Design review of an antibody Fv against a Bacillaceae nucleoside kinase

Target nucleoside kinase: MIITYPLFIVTGISGSGKSATSLELQKIMVDLNVNVFDMDLIVNDENYQQACDNWLKIAYYSAYSGRYTVLFGHVPDPYNIEICDHFPFFSPVHYLHLYCNDEARTERLTARGKWTEKSIEYMNALSEKLVLEAQTSSPPIPAIDTSFTSPSQVAKLIKTWILKNFPK

Starting Fv: VH: QVQLLQSGAELVRPGSSVKISCKASGYTFTSRIIHWVKQRPGQGLEWIGQINPYNGVTHYNGNFRDKATLTADKSSSTAYMHLSSLTSEDSAVYFCARWDPFIDSGDYWGQGTLVTVSA VL: DIQMTQSPASLSVSVGETVTITCRASENKSFLLIWYQQKQGKSPQLLVYATKILADGVPSRFSGSGSGTQYSLKINSLQSEDFGSYYCQHDLSRLWTFGAGTKLEIK

Here is the predicted structure of the unmutated complex.
Amino acid sequence: MIITYPLFIVTGISGSGKSATSLELQKIMVDLNVNVFDMDLIVNDENYQQACDNWLKIAYYSAYSGRYTVLFGHVPDPYNIEICDHFPFFSPVHYLHLYCNDEARTERLTARGKWTEKSIEYMNALSEKLVLEAQTSSPPIPAIDTSFTSPSQVAKLIKTWILKNFPK
Amino acid sequence: QVQLLQSGAELVRPGSSVKISCKASGYTFTSRIIHWVKQRPGQGLEWIGQINPYNGVTHYNGNFRDKATLTADKSSSTAYMHLSSLTSEDSAVYFCARWDPFIDSGDYWGQGTLVTVSA
Amino acid sequence: DIQMTQSPASLSVSVGETVTITCRASENKSFLLIWYQQKQGKSPQLLVYATKILADGVPSRFSGSGSGTQYSLKINSLQSEDFGSYYCQHDLSRLWTFGAGTKLEIK
Repeated sequence: MIITYPLFIVTGISGSGKSATSLELQKIMVDLNVNVFDMDLIVNDENYQQACDNWLKIAYYSAYSGRYTVLFGHVPDPYNIEICDHFPFFSPVHYLHLYCNDEARTERLTARGKWTEKSIEYMNALSEKLVLEAQTSSPPIPAIDTSFTSPSQVAKLIKTWILKNFPK
Repeated sequence: QVQLLQSGAELVRPGSSVKISCKASGYTFTSRIIHWVKQRPGQGLEWIGQINPYNGVTHYNGNFRDKATLTADKSSSTAYMHLSSLTSEDSAVYFCARWDPFIDSGDYWGQGTLVTVSA
Repeated sequence: DIQMTQSPASLSVSVGETVTITCRASENKSFLLIWYQQKQGKSPQLLVYATKILADGVPSRFSGSGSGTQYSLKINSLQSEDFGSYYCQHDLSRLWTFGAGTKLEIK
């Protein structure tokens, strides 16, 4: 017997602005029963699937307290939140994609340090793939270009999207 | 240093089964997907399936669903492939390969295990 | 369900020539296409990932390109160590699909 509850997922790879946007979204969601989490906070290179399980458990127990959850992050194939034990609890699951142009991503990642030229080039290629996948999904996944839009303004767009998809 | 070390060559009879091992070292075994690939003599590469060693979840090429069973043992950092009901069509070299999510590709391959099915 | 048609199946060439190997997908999807090199009796080795990025240690005479349904691996000024088999691969949603391979032989 499964009680359904909505889940909100904002996808985006490194350099897409997801971390800054999640912090701004936290600020403007403070008066709502919504948790906003950045999945990267407990992820490292050696535990992608475990991190997915843990985030789904947190979202599951948050739902019992009457709080919705928004997860920010990208889970690389073939790791997947949809195979986690607690995923079937959630319905519907709403996806939104954050992206930016190659120039913005290169600037952001270069400024962080520790990113190699090849790893930035890979992230640029991955972004192009993910944007096309969002556009061709059935139904299409809405996407927000963060290249020229501040994190606070992107957060406002995400809040609008969340409120449109709240259950009534 | 990442290494995938496979078990040795197998000479087996038709109708029997074989279990091939792939021992991982130089990284956290549960952090990466392991794929298995078949190559018949003089032929191309054919994907068999994958296993996530963290939770044991598998995904198979439909052609191998009734032929291959993938398992993983966390305590020994070893992936296994069990092949059942062997025929001459199963004579091949079998490879294990690690999937690297930072480049979306098979970055390290085992040395291969030759399986020969002979009467 | 996406097939990868690789051509040519084999090619006999001399050192110093330029070679192009093609890989065609049966559907127009967003691929990060992968190329492997396999020497006789050895395991496959990663050559190109994300369609055009050379793996570490791969000489610059190799280049990958393509989009949509059409992908290519080019070898400029072929060297003796470049002979062997080449395979393209896509990784679409946990499914690996290989091209049939191209055997590159010394003329």

Binder residues are marked HC (heavy chain) or LC (light chain) and numbered sequentially along each chain; unmarked residues are the target's. The heavy chain starts against D45–D53 and the P76–Y79 loop, while the light chain lies along the helical stretch K118–L132, with both chains meeting Y122. All structures and binding effects here are computed, not measured.

The first candidate combines HC Y54I, HC V57N and LC L32G, and is predicted to be strongly deleterious. No reliable pose emerges. HC V57 has no steady contact to lose, but isoleucine cannot reproduce the hydrogen bond from HC Y54 to D53, and glycine removes the side chain lying against A125, L126 and K129.

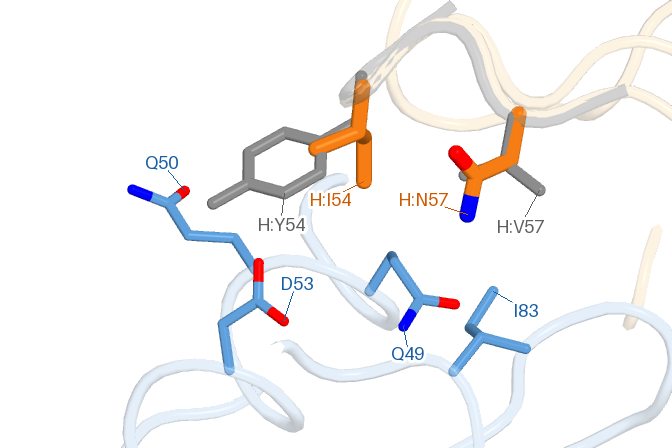
HC Y54I and HC V57N overlaid on the earlier pose near Q49, Q50, D53 and I83, with old side chains gray, new ones orange and target residues blue. In every panel, a dashed line is a polar contact in that particular model; only those that persist from model to model count as bonds in the text.

With HC Y54L, HC I103F and LC S30Y, predicted binding is far weaker. The Fv cannot be placed with confidence. Leucine lacks the ring that rests against Q49 and Q50, though the added bulk near Y122 and K129 could also contribute.

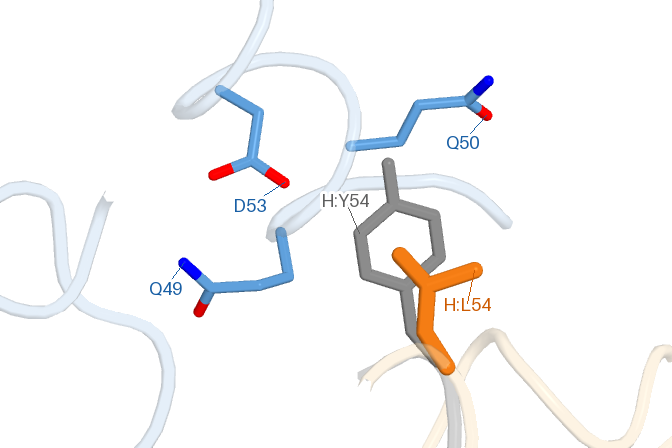
HC Y54L overlaid on the earlier pose beside Q49, Q50 and D53.

Combining HC Y54L with HC I103Y and LC A55Y is predicted to be very damaging. The pose is again uncertain. HC I103 and LC A55 only graze Y122 and K118, so the missing HC tyrosine at 54 is the clearest loss.

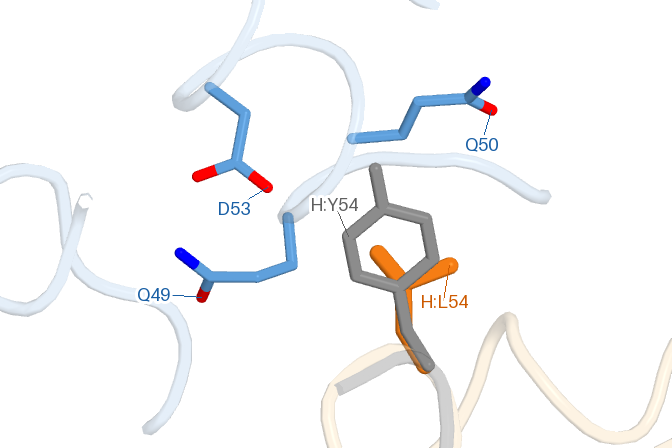
HC Y54L on the earlier pose, with Q49, Q50 and D53.

HC Y54N, LC S30Y and LC R94T together are predicted to be highly deleterious. Asparagine can hydrogen-bond but may be too short to reach D53, and threonine shortens a side chain near P78 and N80. Without a dependable pose, these remain inferences.

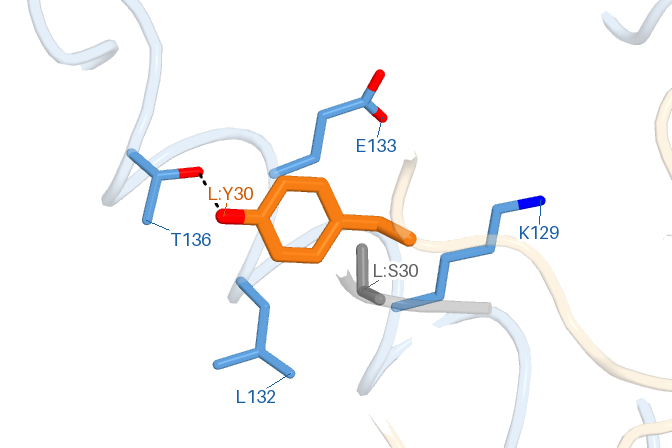
LC S30Y near K129, L132, E133 and T136.

For HC W99H, HC D104S and LC F31K, predicted binding is stronger. LC K31 forms a salt bridge with E128, where phenylalanine made no steady contact, and another appears between LC K52 and E121. HC H99 stays against P78 but loses the hydrogen bond to the D77 backbone, HC S104 keeps its bond to Y122, and LC S30 leaves L132. Better charge pairing plausibly outweighs the losses, although no swap is isolated. All three carry forward into the running best.

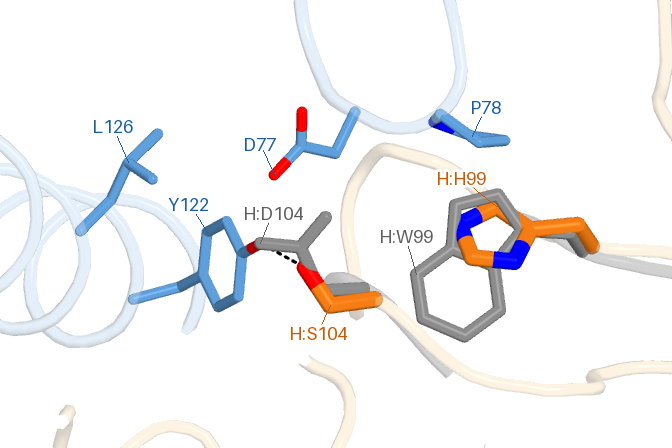
HC W99H and HC D104S among D77, P78, Y122 and L126.

The candidate with LC S30N, LC A50N and LC I53R is predicted to be deleterious. The Fv adopts a different pose. LC N50 hydrogen-bonds to E128 and the A125 backbone, and LC R53 pairs with the target's D102 and E128. These bonds apparently do not repay the loss of LC I53 against K118, E121 and Y122, or of LC S30 against K129.

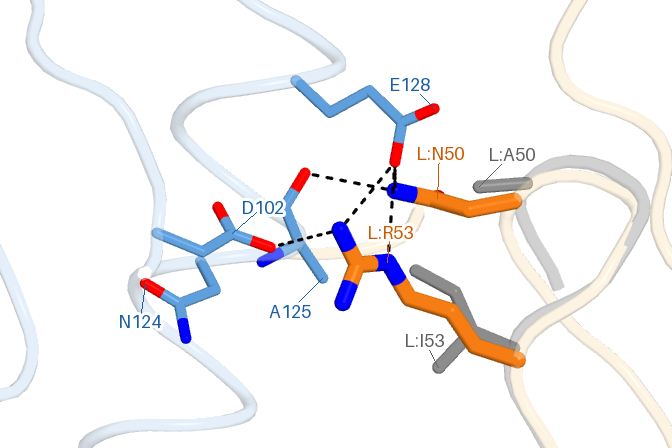
LC I53R and LC A50N near the target's D102, N124, A125 and E128, with the old binder overlaid on the new pose.

Predicted binding falls sharply with HC R32Y, HC I33M and LC R94W. HC M33 preserves contact with P78 and Y79, but HC Y32 gives up a salt bridge to E46, and LC W94 loses arginine's hydrogen bond to the P78 backbone. Both aromatics merely brush the target, suggesting that the lost polar contacts matter, despite small gains at HC S31 and HC S104.

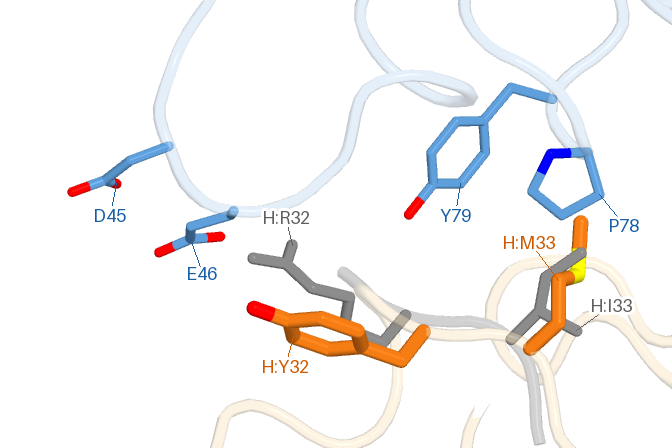
HC I33M and HC R32Y beside D45, E46, P78 and Y79.

LC K29G, LC I53R and LC A55F are predicted to be severely damaging as a set. No trustworthy pose results. LC K29 and LC A55 are marginal contacts, so suspicion falls on replacing LC I53, whose compact, nonpolar side chain sits against K118, E121 and Y122.

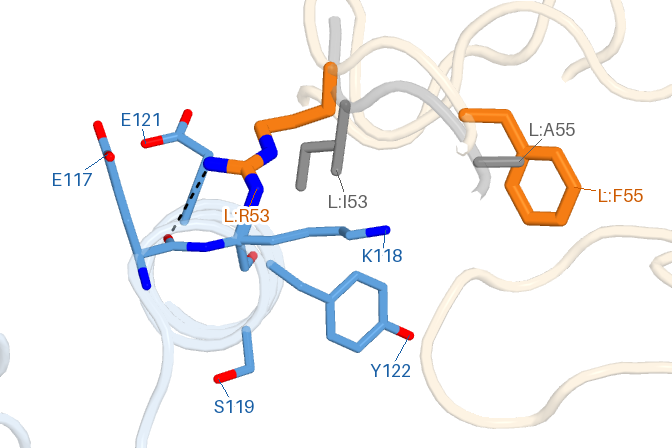
LC I53R and LC A55F near E117, K118, S119, E121 and Y122.

The combination of HC I33V, HC V57Y and HC F102D is predicted to be beneficial. HC V33 keeps P78 but releases Y79, HC Y57 meets I83 as valine did, and HC D102 abandons phenylalanine's contacts with E46 and Y48 for a faint one with Y122. These contacts do not explain the gain. The three swaps join the running best.

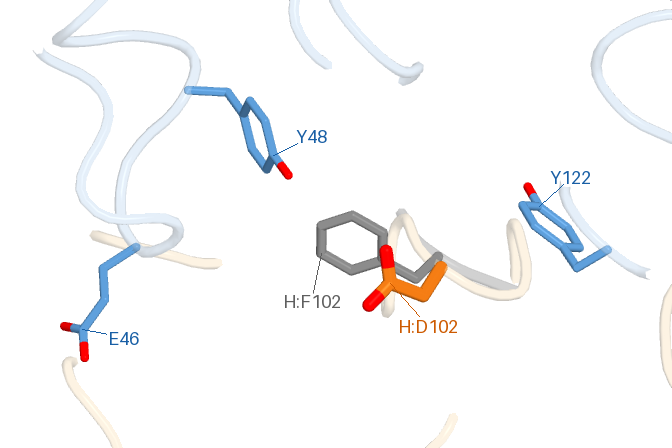
HC F102D with E46, Y48 and Y122.

Against this design, HC Y54R, LC L32P and LC L54V give much weaker predicted binding. The model finds no convincing pose. Arginine could in principle pair with D53, but lacks tyrosine's ring. Proline removes leucine's reach toward Y122, A125, L126 and K129, and may distort the loop. LC L54 binds K118 through its backbone, so its swap is harder to judge.

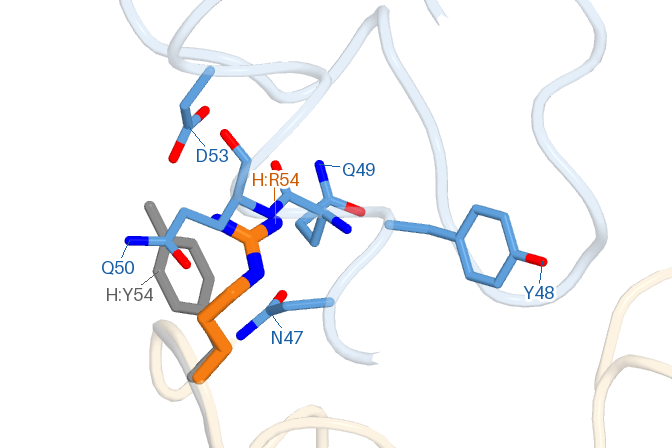
HC Y54R overlaid on the earlier pose near N47, Y48, Q49, Q50 and D53.

A candidate carrying HC Y54F, HC Y57F and LC L32N is predicted to be strongly deleterious. Its placement is unresolved. Both rings survive, but HC F54 has no hydroxyl to offer D53, and LC N32 puts a polar group at a largely nonpolar contact. Either could account for the drop.

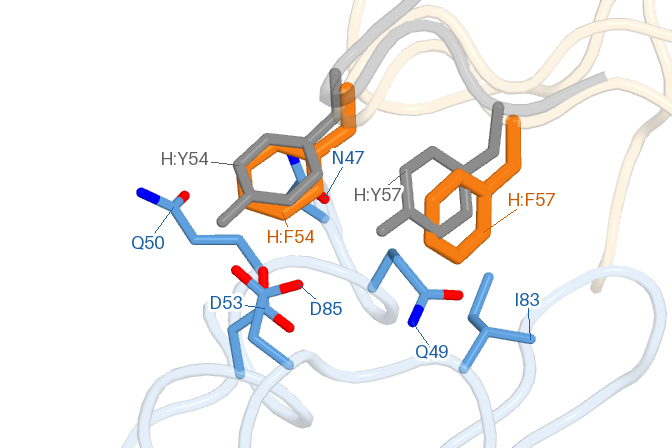
HC Y54F and HC Y57F overlaid on the earlier pose near Q49, Q50, D53 and I83.

Predicted binding is weaker with HC Y57K, LC S30K and LC Y49V. HC K57 trades side-chain contact with I83 for a backbone hydrogen bond, and LC K30 hardly reaches the like-charged K129. LC V49 pulls back from Y122, as does LC L32, so reduced cover of that ring is a likely cost.

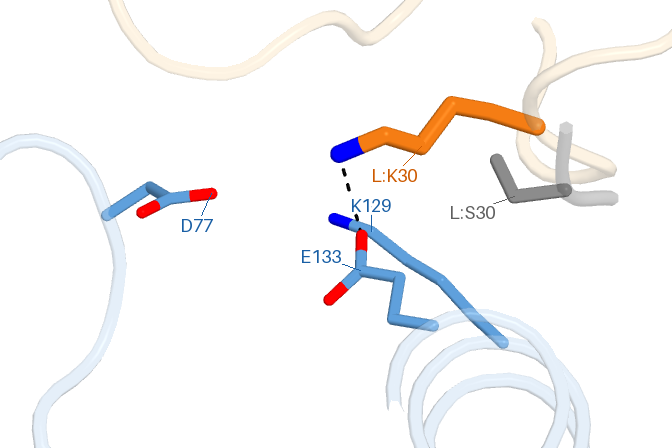
LC S30K near D77, K129 and E133.

HC H99M, HC S104W and LC R94T are together predicted to be very damaging. No pose is well supported. In the running best, LC R94 forms a salt bridge with D77 and hydrogen-bonds to the P78 and Y79 backbones, a network threonine is unlikely to span. HC W104 may also crowd Y122, and HC M99 replaces a ring against P78.

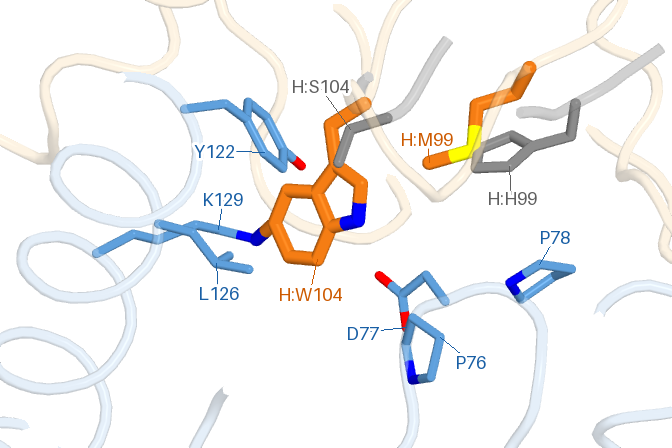
HC S104W and HC H99M among P76, D77, P78, Y122, L126 and K129.

With HC V33T, HC S104F and LC L32P, predicted binding is far weaker. The binding mode is uncertain. HC F104 cannot keep serine's hydrogen bond to Y122, LC P32 removes the leucine beside that same residue, and HC T33 adds polarity next to P78.

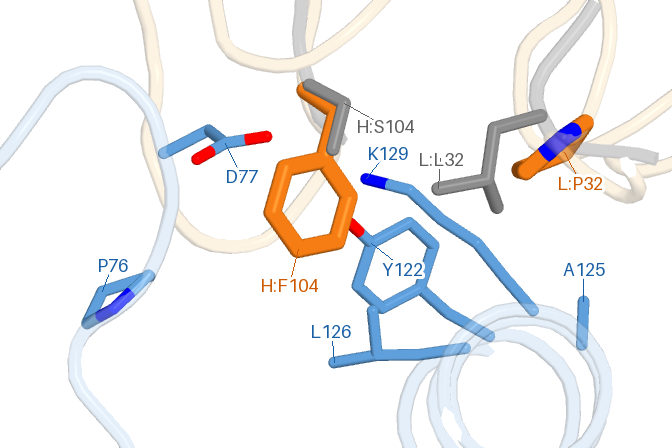
LC L32P and HC S104F overlaid on the earlier pose near D77, Y122, A125, L126 and K129.

The swaps HC P101L, LC S30Y and LC I53N are predicted to be highly deleterious. HC L101 retains proline's contacts with Y48, P76, Y79 and Y122 and adds E46, but HC D100 now sits close to that like-charged residue. LC Y30 loses K129, and LC N53 only skims K118, E121 and Y122. Repulsion and a looser hold on the helix probably outweigh the added contact.

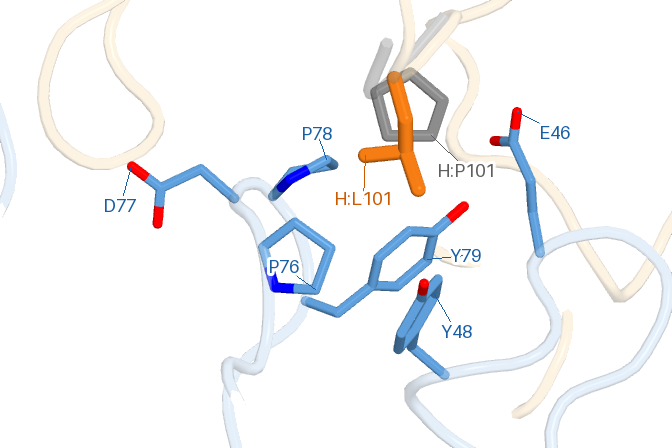
HC P101L among E46, Y48, P76, D77, P78 and Y79.

The best design overall carries HC I33V, HC V57Y, HC W99H, HC F102D, HC D104S and LC F31K. Its predicted binding is far stronger than the start's, and its modelled interface is confident.

Final Fv: VH: QVQLLQSGAELVRPGSSVKISCKASGYTFTSRVIHWVKQRPGQGLEWIGQINPYNGYTHYNGNFRDKATLTADKSSSTAYMHLSSLTSEDSAVYFCARHDPDISSGDYWGQGTLVTVSA VL: DIQMTQSPASLSVSVGETVTITCRASENKSKLLIWYQQKQGKSPQLLVYATKILADGVPSRFSGSGSGTQYSLKINSLQSEDFGSYYCQHDLSRLWTFGAGTKLEIK

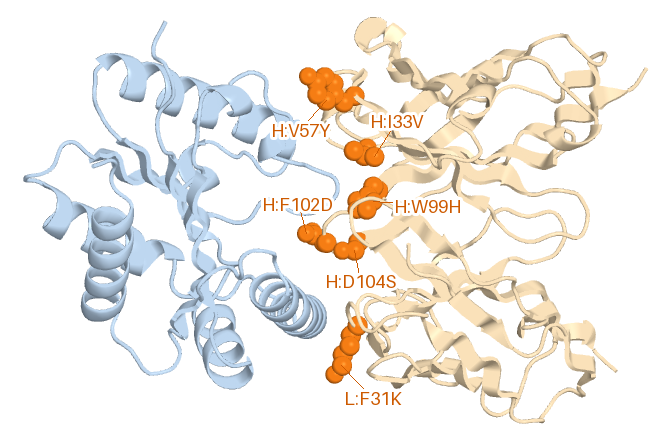
The final complex, with the target pale blue, the binder pale orange and side chains that differ from the start as orange spheres.

On the heavy chain, the predictions favor a ring with a hydroxyl at HC 54 for Q49, Q50 and D53, proline at HC 101 against Y48, P76 and Y79, and a small hydrogen-bonding residue at HC 104 for Y122. HC V33 and HC H99 cover P78, HC Y57 meets I83, and HC T28 and HC S31 hydrogen-bond to E46.

Along the helix, they favor aliphatic side chains at LC 32 and LC 53, tyrosine at LC 49, serine at LC 30, and complementary charges: LC K31 for E128, LC K52 for E121 and LC D56 for K118. LC R94 suits D77 and the adjoining backbone. They argue against replacing HC Y54, LC L32, LC I53 or LC R94, and against bulky aromatics at HC 104 or LC 30. Since every candidate changes several residues, these preferences remain inferences from combinations.